# Swapping side chains on a minibinder for a bacterial DUF2190 protein

The target, a bacterial DUF2190 family protein or possibly one domain of it: MANLVITSARLVKGADEHQLTMPAGVAIVAGQYVRPDSVSGKWALGNAAAAGNIGDGFIALNSAAIGEPVTAVKGPCIVDIGEALAALGYGAVVYLADADGTLADAAGTVSTKVGNVVPGWGAVTPDKLLRVSLA

The starting design, an 88-residue minibinder: SSFDFDFEFDEDEEWTEEELLRNMRRAARVLAQMDGEGRKVAREAAEVLKAFRQLFEEEEDEEEVELLIWLLKRIIKNLVRYIKEKLS

This is the structural model for those sequences.
């Protein structure tokens, strides 16, 4: 099991109705798994260490300090997370990790699929992108 | 055959999943007959084809399938463009 190192996120394709913007309840980095805190109305980080930590999951599209707005997405969408997927094959499942806000190449304690590796296709050498399928 | 691939691929047409997979396979076969770079791209295309076949089998949600179709259409379009530029 390897946690993915994600340093950027960019929405490649996705409908506006699958996006949600709320203030950060904690510091958030683009590409993290986030969930609404229904009491505060702010983003919290989610993880797969326990069922109660999964929440209503989205992928953050921007980094933010506490109180700053974060736009996050559900599926169906495609997000470019840089080189984080380079070691994974096309179609590989991407999971929520046990570490807070983190994605991984294998299931965490509670098996929680986030999506799949898909090609982003330029001319010749396709990049690897994240298809987000969070419902 | 590889020569049949000189016809147009119209991204805006209503393609079935199976028709798209067939077009992807045709592109991969043409690439495999080209030079070493073409054969490398063909091997990657074959892996992409395998992944899409699996993803289409697994997905029942129409919106998810439409996203996969959109992506596959773009991949095919770019492969066809690459082939046309390499063939005189």
């Amino acid at each position: 099991m390897a946690n993915l190192v994600i340093t950027s996120a960019r929405l490649v394709k996705g409908a506006d109705e699958h996006q949600l913007t709320m203030p950060a309840g904690v510091a958030i980095v683009a590409g993290q798994y986030v969930r609404p805190d229904s009491v505060s109305g702010k983003w919290a980080l989610g993880n797969a260490a326990a069922a109660g930590n999964i929440g209503d999951g989205f992928i953050a599209l921007n980094s933010a300090a506490i109180g700053e707005p974060v736009t996050a997405v559900k599926g169906p969408c495609i997000v470019d997370i840089g080189e984080a997927l380079a070691a994974l094959g096309y179609g590989a499942v991407v999971y929520l990790a046990d570490a807070d806000g983190t994605l991984a190449d294998a299931a965490g304690t509670v098996s929680t699929k986030v999506g799949n590796v898909v090609p982003g296709w330029g001319a010749v050498t396709p990049d690897k992108l994240l298809r987000v399928s969070l419902a | 055959s590889s020569f049949d691939f000189d016809f147009e691929f119209d991204e805006d047409e209503e393609w079935t999943e199976e028709e798209l997979l067939r077009n992807m396979r045709r592109a991969a076969r043409v690439l495999a007959q080209m030079d070493g770079e073409g054969r490398k791209v063909a091997r990657e295309a074959a892996e992409v084809l395998k992944a899409f076949r699996q993803l289409f089998e697994e997905e029942e949600d129409e919106e998810e399938v439409e996203l996969l179709i959109w992506l596959l259409k773009r991949i095919i379009k770019n492969l066809v463009r690459y082939i046309k530029e390499k063939l005189s």

The site is built mostly from the target's strands and loops. It offers nonpolar surface at Pro76, Ile78, Val118 and Pro119, aromatic rings at Tyr90 and Trp121, and charges at Lys13, Glu17 and Arg131. The binder meets it with helix 2, helix 3 and the loop between them.

Nothing here has been assayed: every structure and every effect on binding is a model's prediction. Each candidate is compared with the parent, meaning the best design so far, and all swaps are in the binder.

## 1. F52M

With F52M, the binder likely ranks alongside the parent in predicted binding. Phe52, on helix 2, rests against the target's Pro119, a common pairing of an aromatic ring with proline. The more flexible methionine finds no lasting partner, while binder Arg74 gains a hydrogen bond to the backbone of target Gly120. Either the ring contributes little or the new bond offsets its loss. The parent stays.

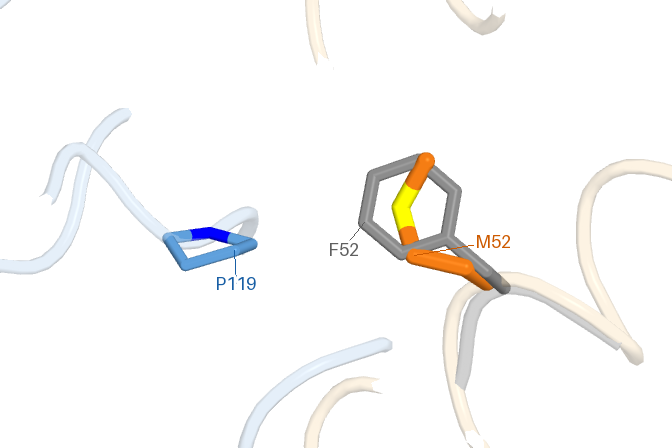
F52M beside target Pro119, with the old side chain in gray, the new one in orange and the target in blue. The close-ups each come from a single predicted structure, whose polar contacts are dashed; the description keeps to bonds found in a majority of the models.

## 2. E64W

The E64W variant is predicted to bind the target worse. Glu64, on helix 3, touches the target's Pro76 and Ser133 and forms a salt bridge with Arg131. Tryptophan lies against these same residues and reaches Val132, but it has no charge to pair with the arginine. Nearby, binder Leu67 loses touch with target Cys77 and Ile78. The extra bulk apparently cannot repay these losses, and the swap is dropped.

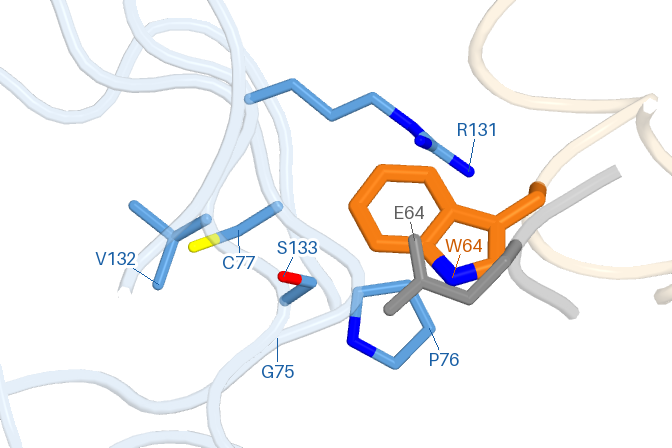
E64W with target Pro76, Arg131, Val132 and Ser133.

## 3. E63L and L68K

Looking at E63L with L68K, both on helix 3, the predicted binding verdict is strongly unfavorable. Glu63 hydrogen-bonds to the target's His18 and touches Pro76, though it also sits near the like-charged Glu17. Leucine removes that repulsion but keeps only the Pro76 contact. Leu68 just grazes target Arg131, and lysine brings a positive charge to that neighborhood without finding a steady partner. Either swap could be responsible, and neither is kept.

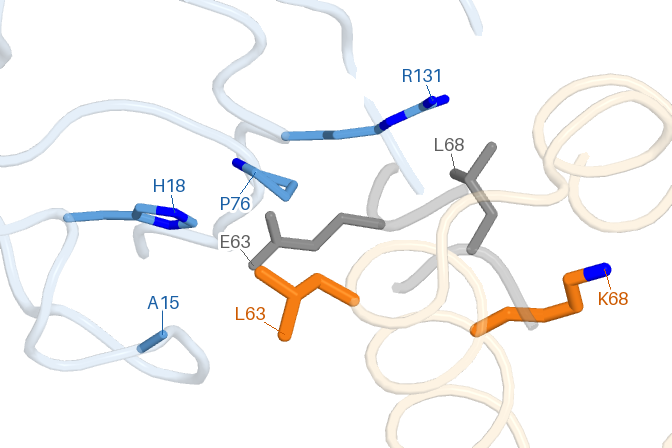
E63L and L68K with target His18, Pro76 and Arg131.

## 4. E59Y

Scoring E59Y suggests much poorer binding to the target. From the loop between the helices, Glu59 makes another salt bridge to the target's Arg131. Tyrosine looks well connected, hydrogen-bonding to target Lys113, Asn116 and Arg131 and leaning on Ser133, while binder Glu58 gains a salt bridge to Lys113. The parent nevertheless stays, which suggests that a negative charge at position 59 is worth more than these added contacts.

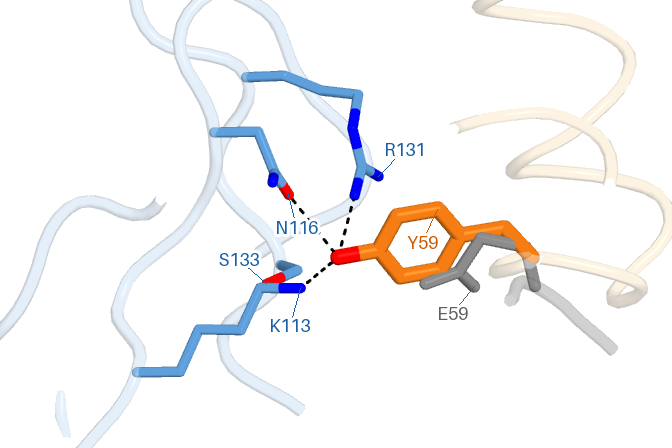
E59Y with target Lys113, Asn116, Arg131 and Ser133.

## 5. F52M and N78D

With F52M and N78D, the binder likely ranks level with the parent in predicted binding. Met52 only brushes the target's Pro119. On helix 3, Asn78 lies against target Trp121 and hydrogen-bonds to its backbone, whereas aspartate bonds to the backbone of Gly122. Binder Ile75 and Leu79 lose Trp121, but Val41 reaches target Ala123 and Val124. This end of the interface seems able to rearrange at little cost. The parent is unchanged.

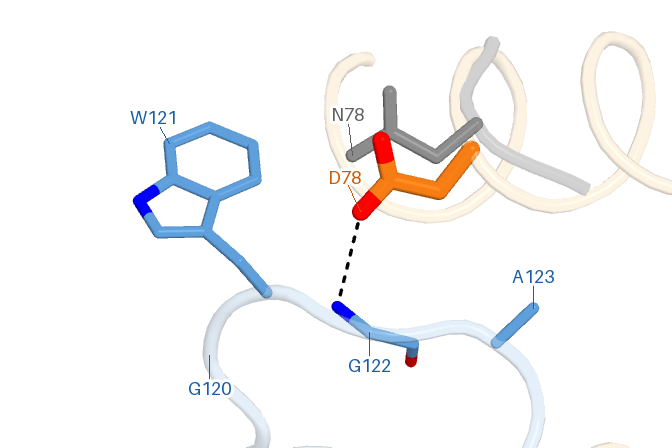
N78D with target Gly120, Trp121, Gly122 and Ala123.

## 6. L55A

The L55A variant is expected to bind the target worse. Leu55, on helix 2, sits against the target's Asn116, and alanine's methyl group is too short to hold any contact. Farther along the helix, binder Glu44 also loses its hydrogen bond to target Tyr90. The leucine probably fills space that helps seat the helix, and it is retained.

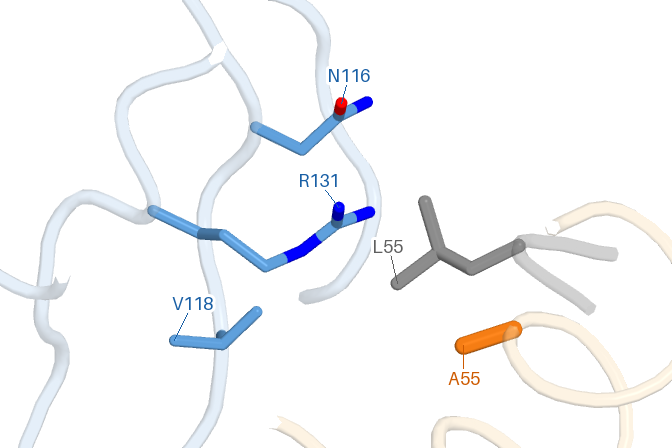
L55A with target Asn116, Val118 and Arg131.

## 7. L68E

Looking at L68E, the computed binding verdict is strongly unfavorable. Leu68 only skims the target's Arg131, and glutamate turns this into a salt bridge, which sounds attractive. However, binder Glu59 and Glu64 already pair with that arginine, so another acid may crowd like charges together. Leucine may also support the binder's own helix packing. The contacts with Tyr90 through Glu44's hydrogen bond and with Asn116 through Leu55 are lost, and the swap is discarded.

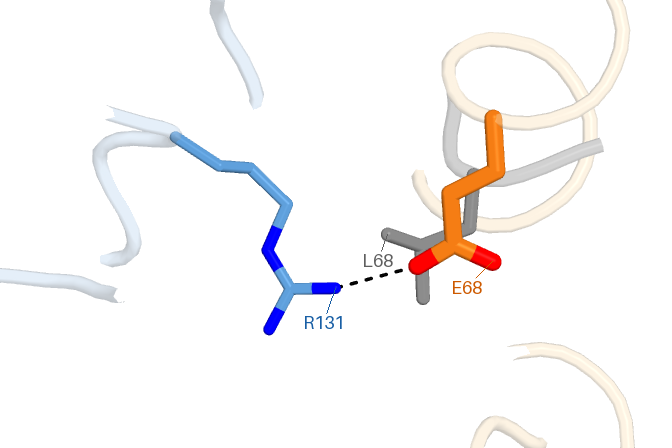
L68E with target Arg131.

## 8. W70L and L79N

Scoring W70L with L79N, both on helix 3, suggests poorer binding to the target. The broad ring of Trp70 covers the target's Lys13 and Ile78, while the smaller leucine reaches only Lys13. Leu79 rests on target Trp121, but the polar asparagine leaves it and scarcely meets Ala123. Both swaps give up nonpolar contact, so the cost cannot be assigned to just one. The parent stays.

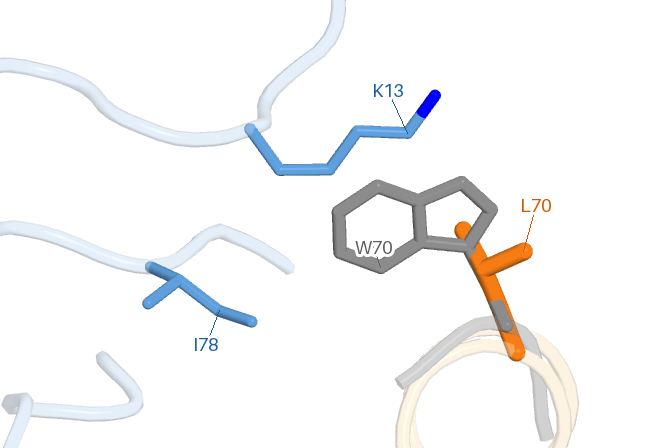
W70L with target Lys13 and Ile78.

## 9. L68W and W70E

With L68W and W70E, the binder likely ranks far below the parent in predicted binding. The model cannot place this candidate reliably on the target, so there are no new contacts to interpret. One swap forces a large ring into the leucine position near target Arg131, and the other replaces the ring covering Lys13 and Ile78 with a charge. Either could plausibly unsettle helix 3, and neither is carried forward.

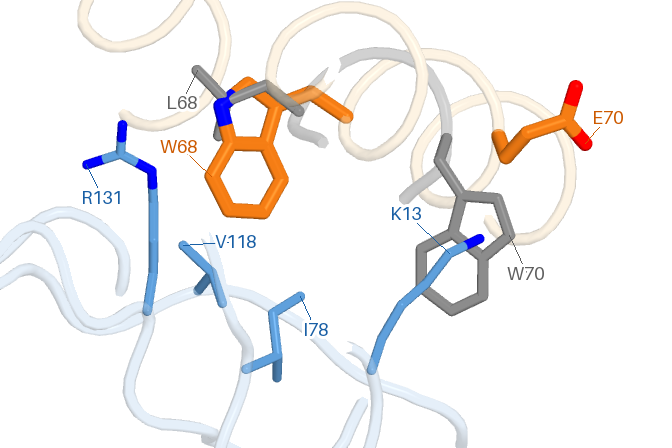
L68W and W70E with target Lys13, Ile78, Val118 and Arg131.

## 10. E47Q and N78A

The variant with E47Q and N78A is predicted to bind the target about as well. On helix 2, Glu47 and its neutral counterpart glutamine both merely graze the target's Tyr90. Ala78 still touches target Trp121 but gives up asparagine's hydrogen bond to the backbone. Binder Trp70 and Leu71 gain contact with Trp121 as Leu79 loses it. Neither the charge at 47 nor the hydrogen bond at 78 appears essential, and the parent stands.

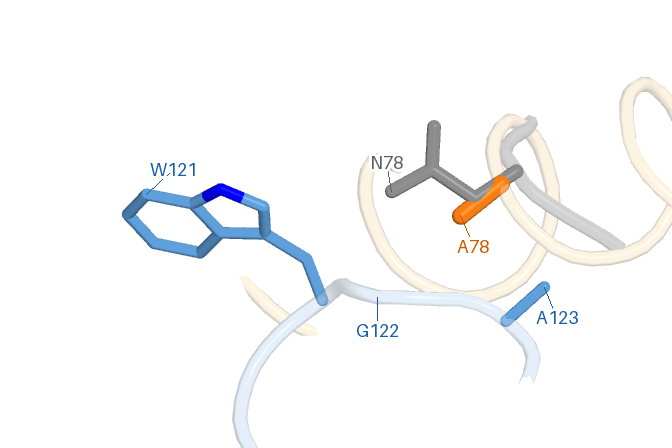
N78A with target Trp121, Gly122 and Ala123.

## 11. L55H and W70I

Looking at L55H with W70I, the predicted binding verdict is heavily unfavorable. No trustworthy bound arrangement emerges, so any explanation rests on the old contacts. Histidine puts a polar ring where Leu55 meets the target's Asn116, and isoleucine offers far less surface than Trp70 to Lys13 and Ile78. Disturbing both helices at once may be too much, and the pair is dropped.

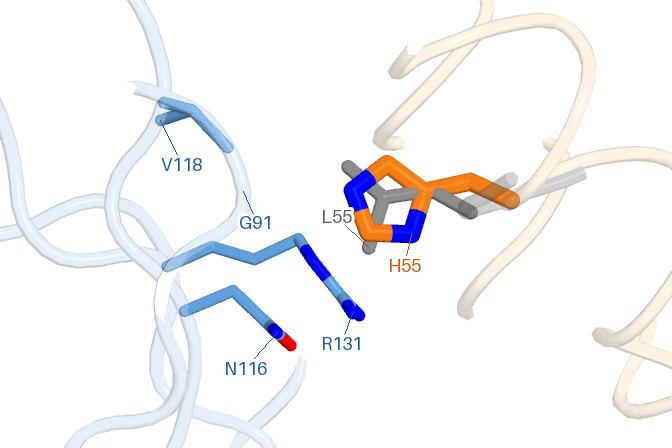
L55H with target Gly91, Asn116, Val118 and Arg131.

## 12. E64R and Y82F

Scoring E64R with Y82F suggests poorer binding to the target. Arg64 keeps the contact with the target's Pro76 and hydrogen-bonds to the backbone of Ser133, but it replaces the salt bridge to Arg131 with a like charge. Late in helix 3, Phe82 touches target Val124 just as tyrosine does. The charge reversal is the likelier cause, since E64W also loses this bridge and fares worse. The parent stays.

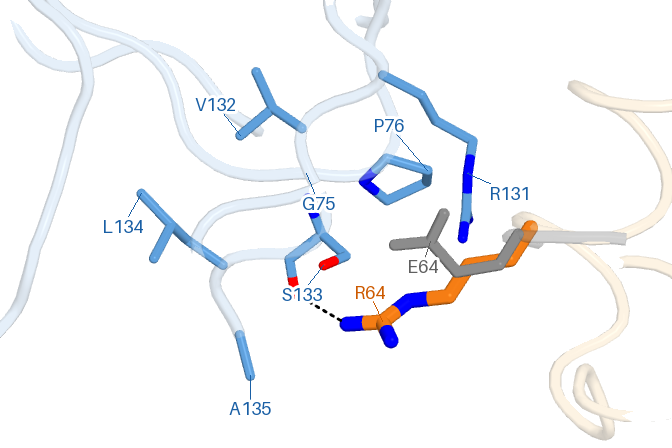
E64R with target Pro76, Arg131 and Ser133.

## 13. A51N and E58D

With A51N and E58D, both on helix 2, the binder likely ranks below the parent in predicted binding. Asn51 touches the target's Tyr90 as alanine does, and neither acid at 58 holds a target contact, so the direct contacts explain little. A polar amide may suit the ring less well than a methyl group, and both new residues favor helices less than the old ones. Neither is kept.

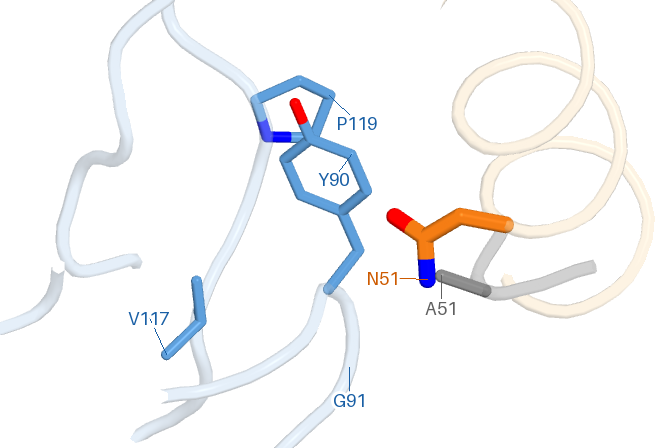
A51N with target Tyr90, Gly91, Val117 and Pro119.

## 14. Y82F

The Y82F variant is predicted to bind the target about as well. Tyr82 touches the target's Val124, and phenylalanine, lacking only the hydroxyl, here keeps no steady contact. That contact therefore seems dispensable. The result also points to E64R as the costly swap in candidate 12. The parent is unchanged.

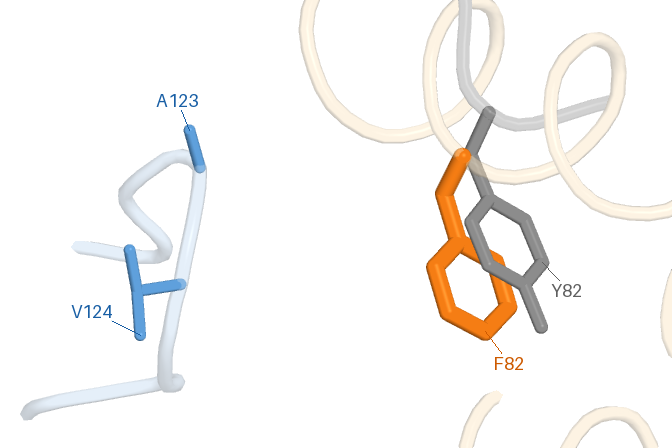
Y82F with target Ala123 and Val124.

## 15. V48I

Looking at V48I, the predicted binding verdict is favorable. Val48, on helix 2, nestles among the target's Tyr90, Pro119 and Trp121. Isoleucine, one carbon larger, keeps Tyr90 and Pro119 but no longer touches Trp121. Binder Glu47 settles against Tyr90 and Val41 reaches target Ala123 and Val124, while Leu79 leaves Trp121. The added carbon probably fills this nonpolar patch more snugly. This candidate becomes the parent.

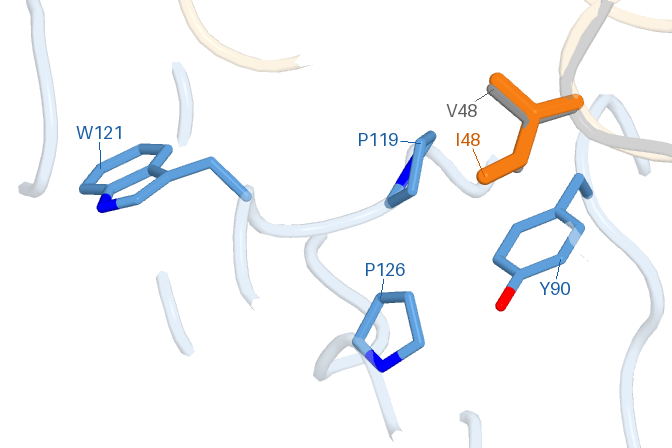
V48I with target Tyr90, Pro119, Trp121 and Pro126.

## 16. E47D and L71N

Scoring E47D with L71N suggests better binding to the target than the V48I parent. The shorter Asp47 largely withdraws from the target's Tyr90, and binder Glu44 now lies against that ring. On helix 3, Leu71 touches target Ile78, Val118 and Trp121 in the parent. Asparagine keeps Ile78 and Val118, loses Trp121 and adds a hydrogen bond to the backbone of Pro119. Binder Ile48 also reaches target Pro126.

A polar side chain can suit a nonpolar patch when it finds a backbone partner. That may explain the gain, but neither swap is tested alone. Both are carried forward.

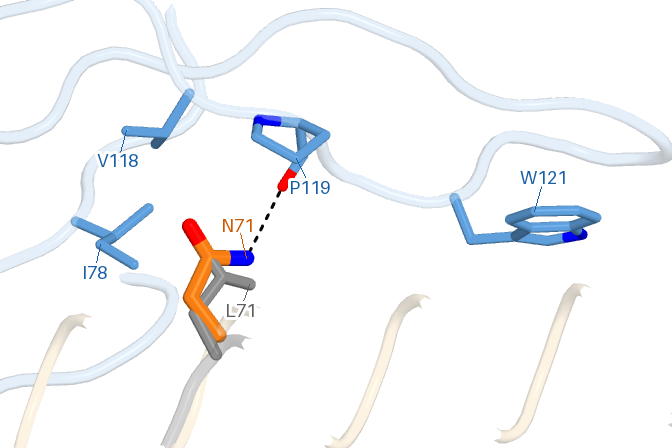
L71N with target Ile78, Val118, Pro119 and Trp121.

## The resulting design

The best design overall carries E47D, V48I and L71N. It is predicted to bind better than the start, and its interface is modelled with confidence.

Its sequence: SSFDFDFEFDEDEEWTEEELLRNMRRAARVLAQMDGEGRKVAREAADILKAFRQLFEEEEDEEEVELLIWNLKRIIKNLVRYIKEKLS

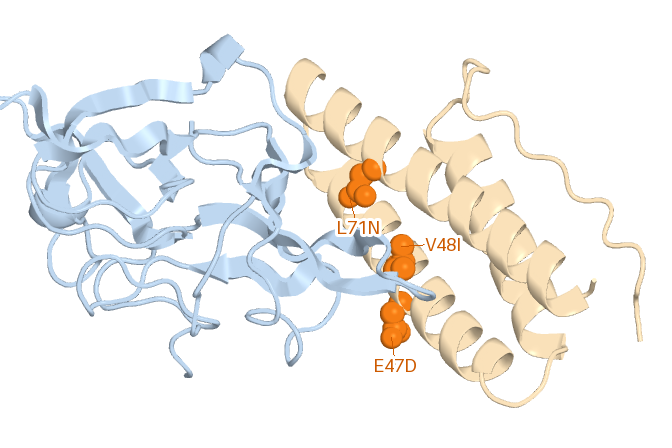
The final complex, with the target in pale blue, the binder in pale orange and the side chains that differ from the start as orange spheres.

## What this target wants from a binder

On helix 2, the predictions favor nonpolar side chains: isoleucine at 48 against the target's Tyr90 and Pro119, and leucine at 55 against Asn116. They favor acids at binder positions 59 and 64 to pair with target Arg131, while the neighboring position 68 does best as leucine.

On helix 3, binder Leu67 and Trp70 cover the target's Lys13 and Ile78, and Asn71, introduced together with Asp47, bonds to the Pro119 backbone. Keeping Trp70, Ala51, Glu63 and Leu79 looks prudent, though each is changed only in paired swaps and Leu67 is never varied. Positions 47, 52, 78 and 82 appear tolerant of the substitutions tried.

The predictions argue against trading the Arg131 salt bridges for aromatic bulk or a positive charge, placing a charge at 68, or trimming Leu55 to alanine. They favor side chains whose size and chemistry fit their surroundings over those that simply touch more of the target.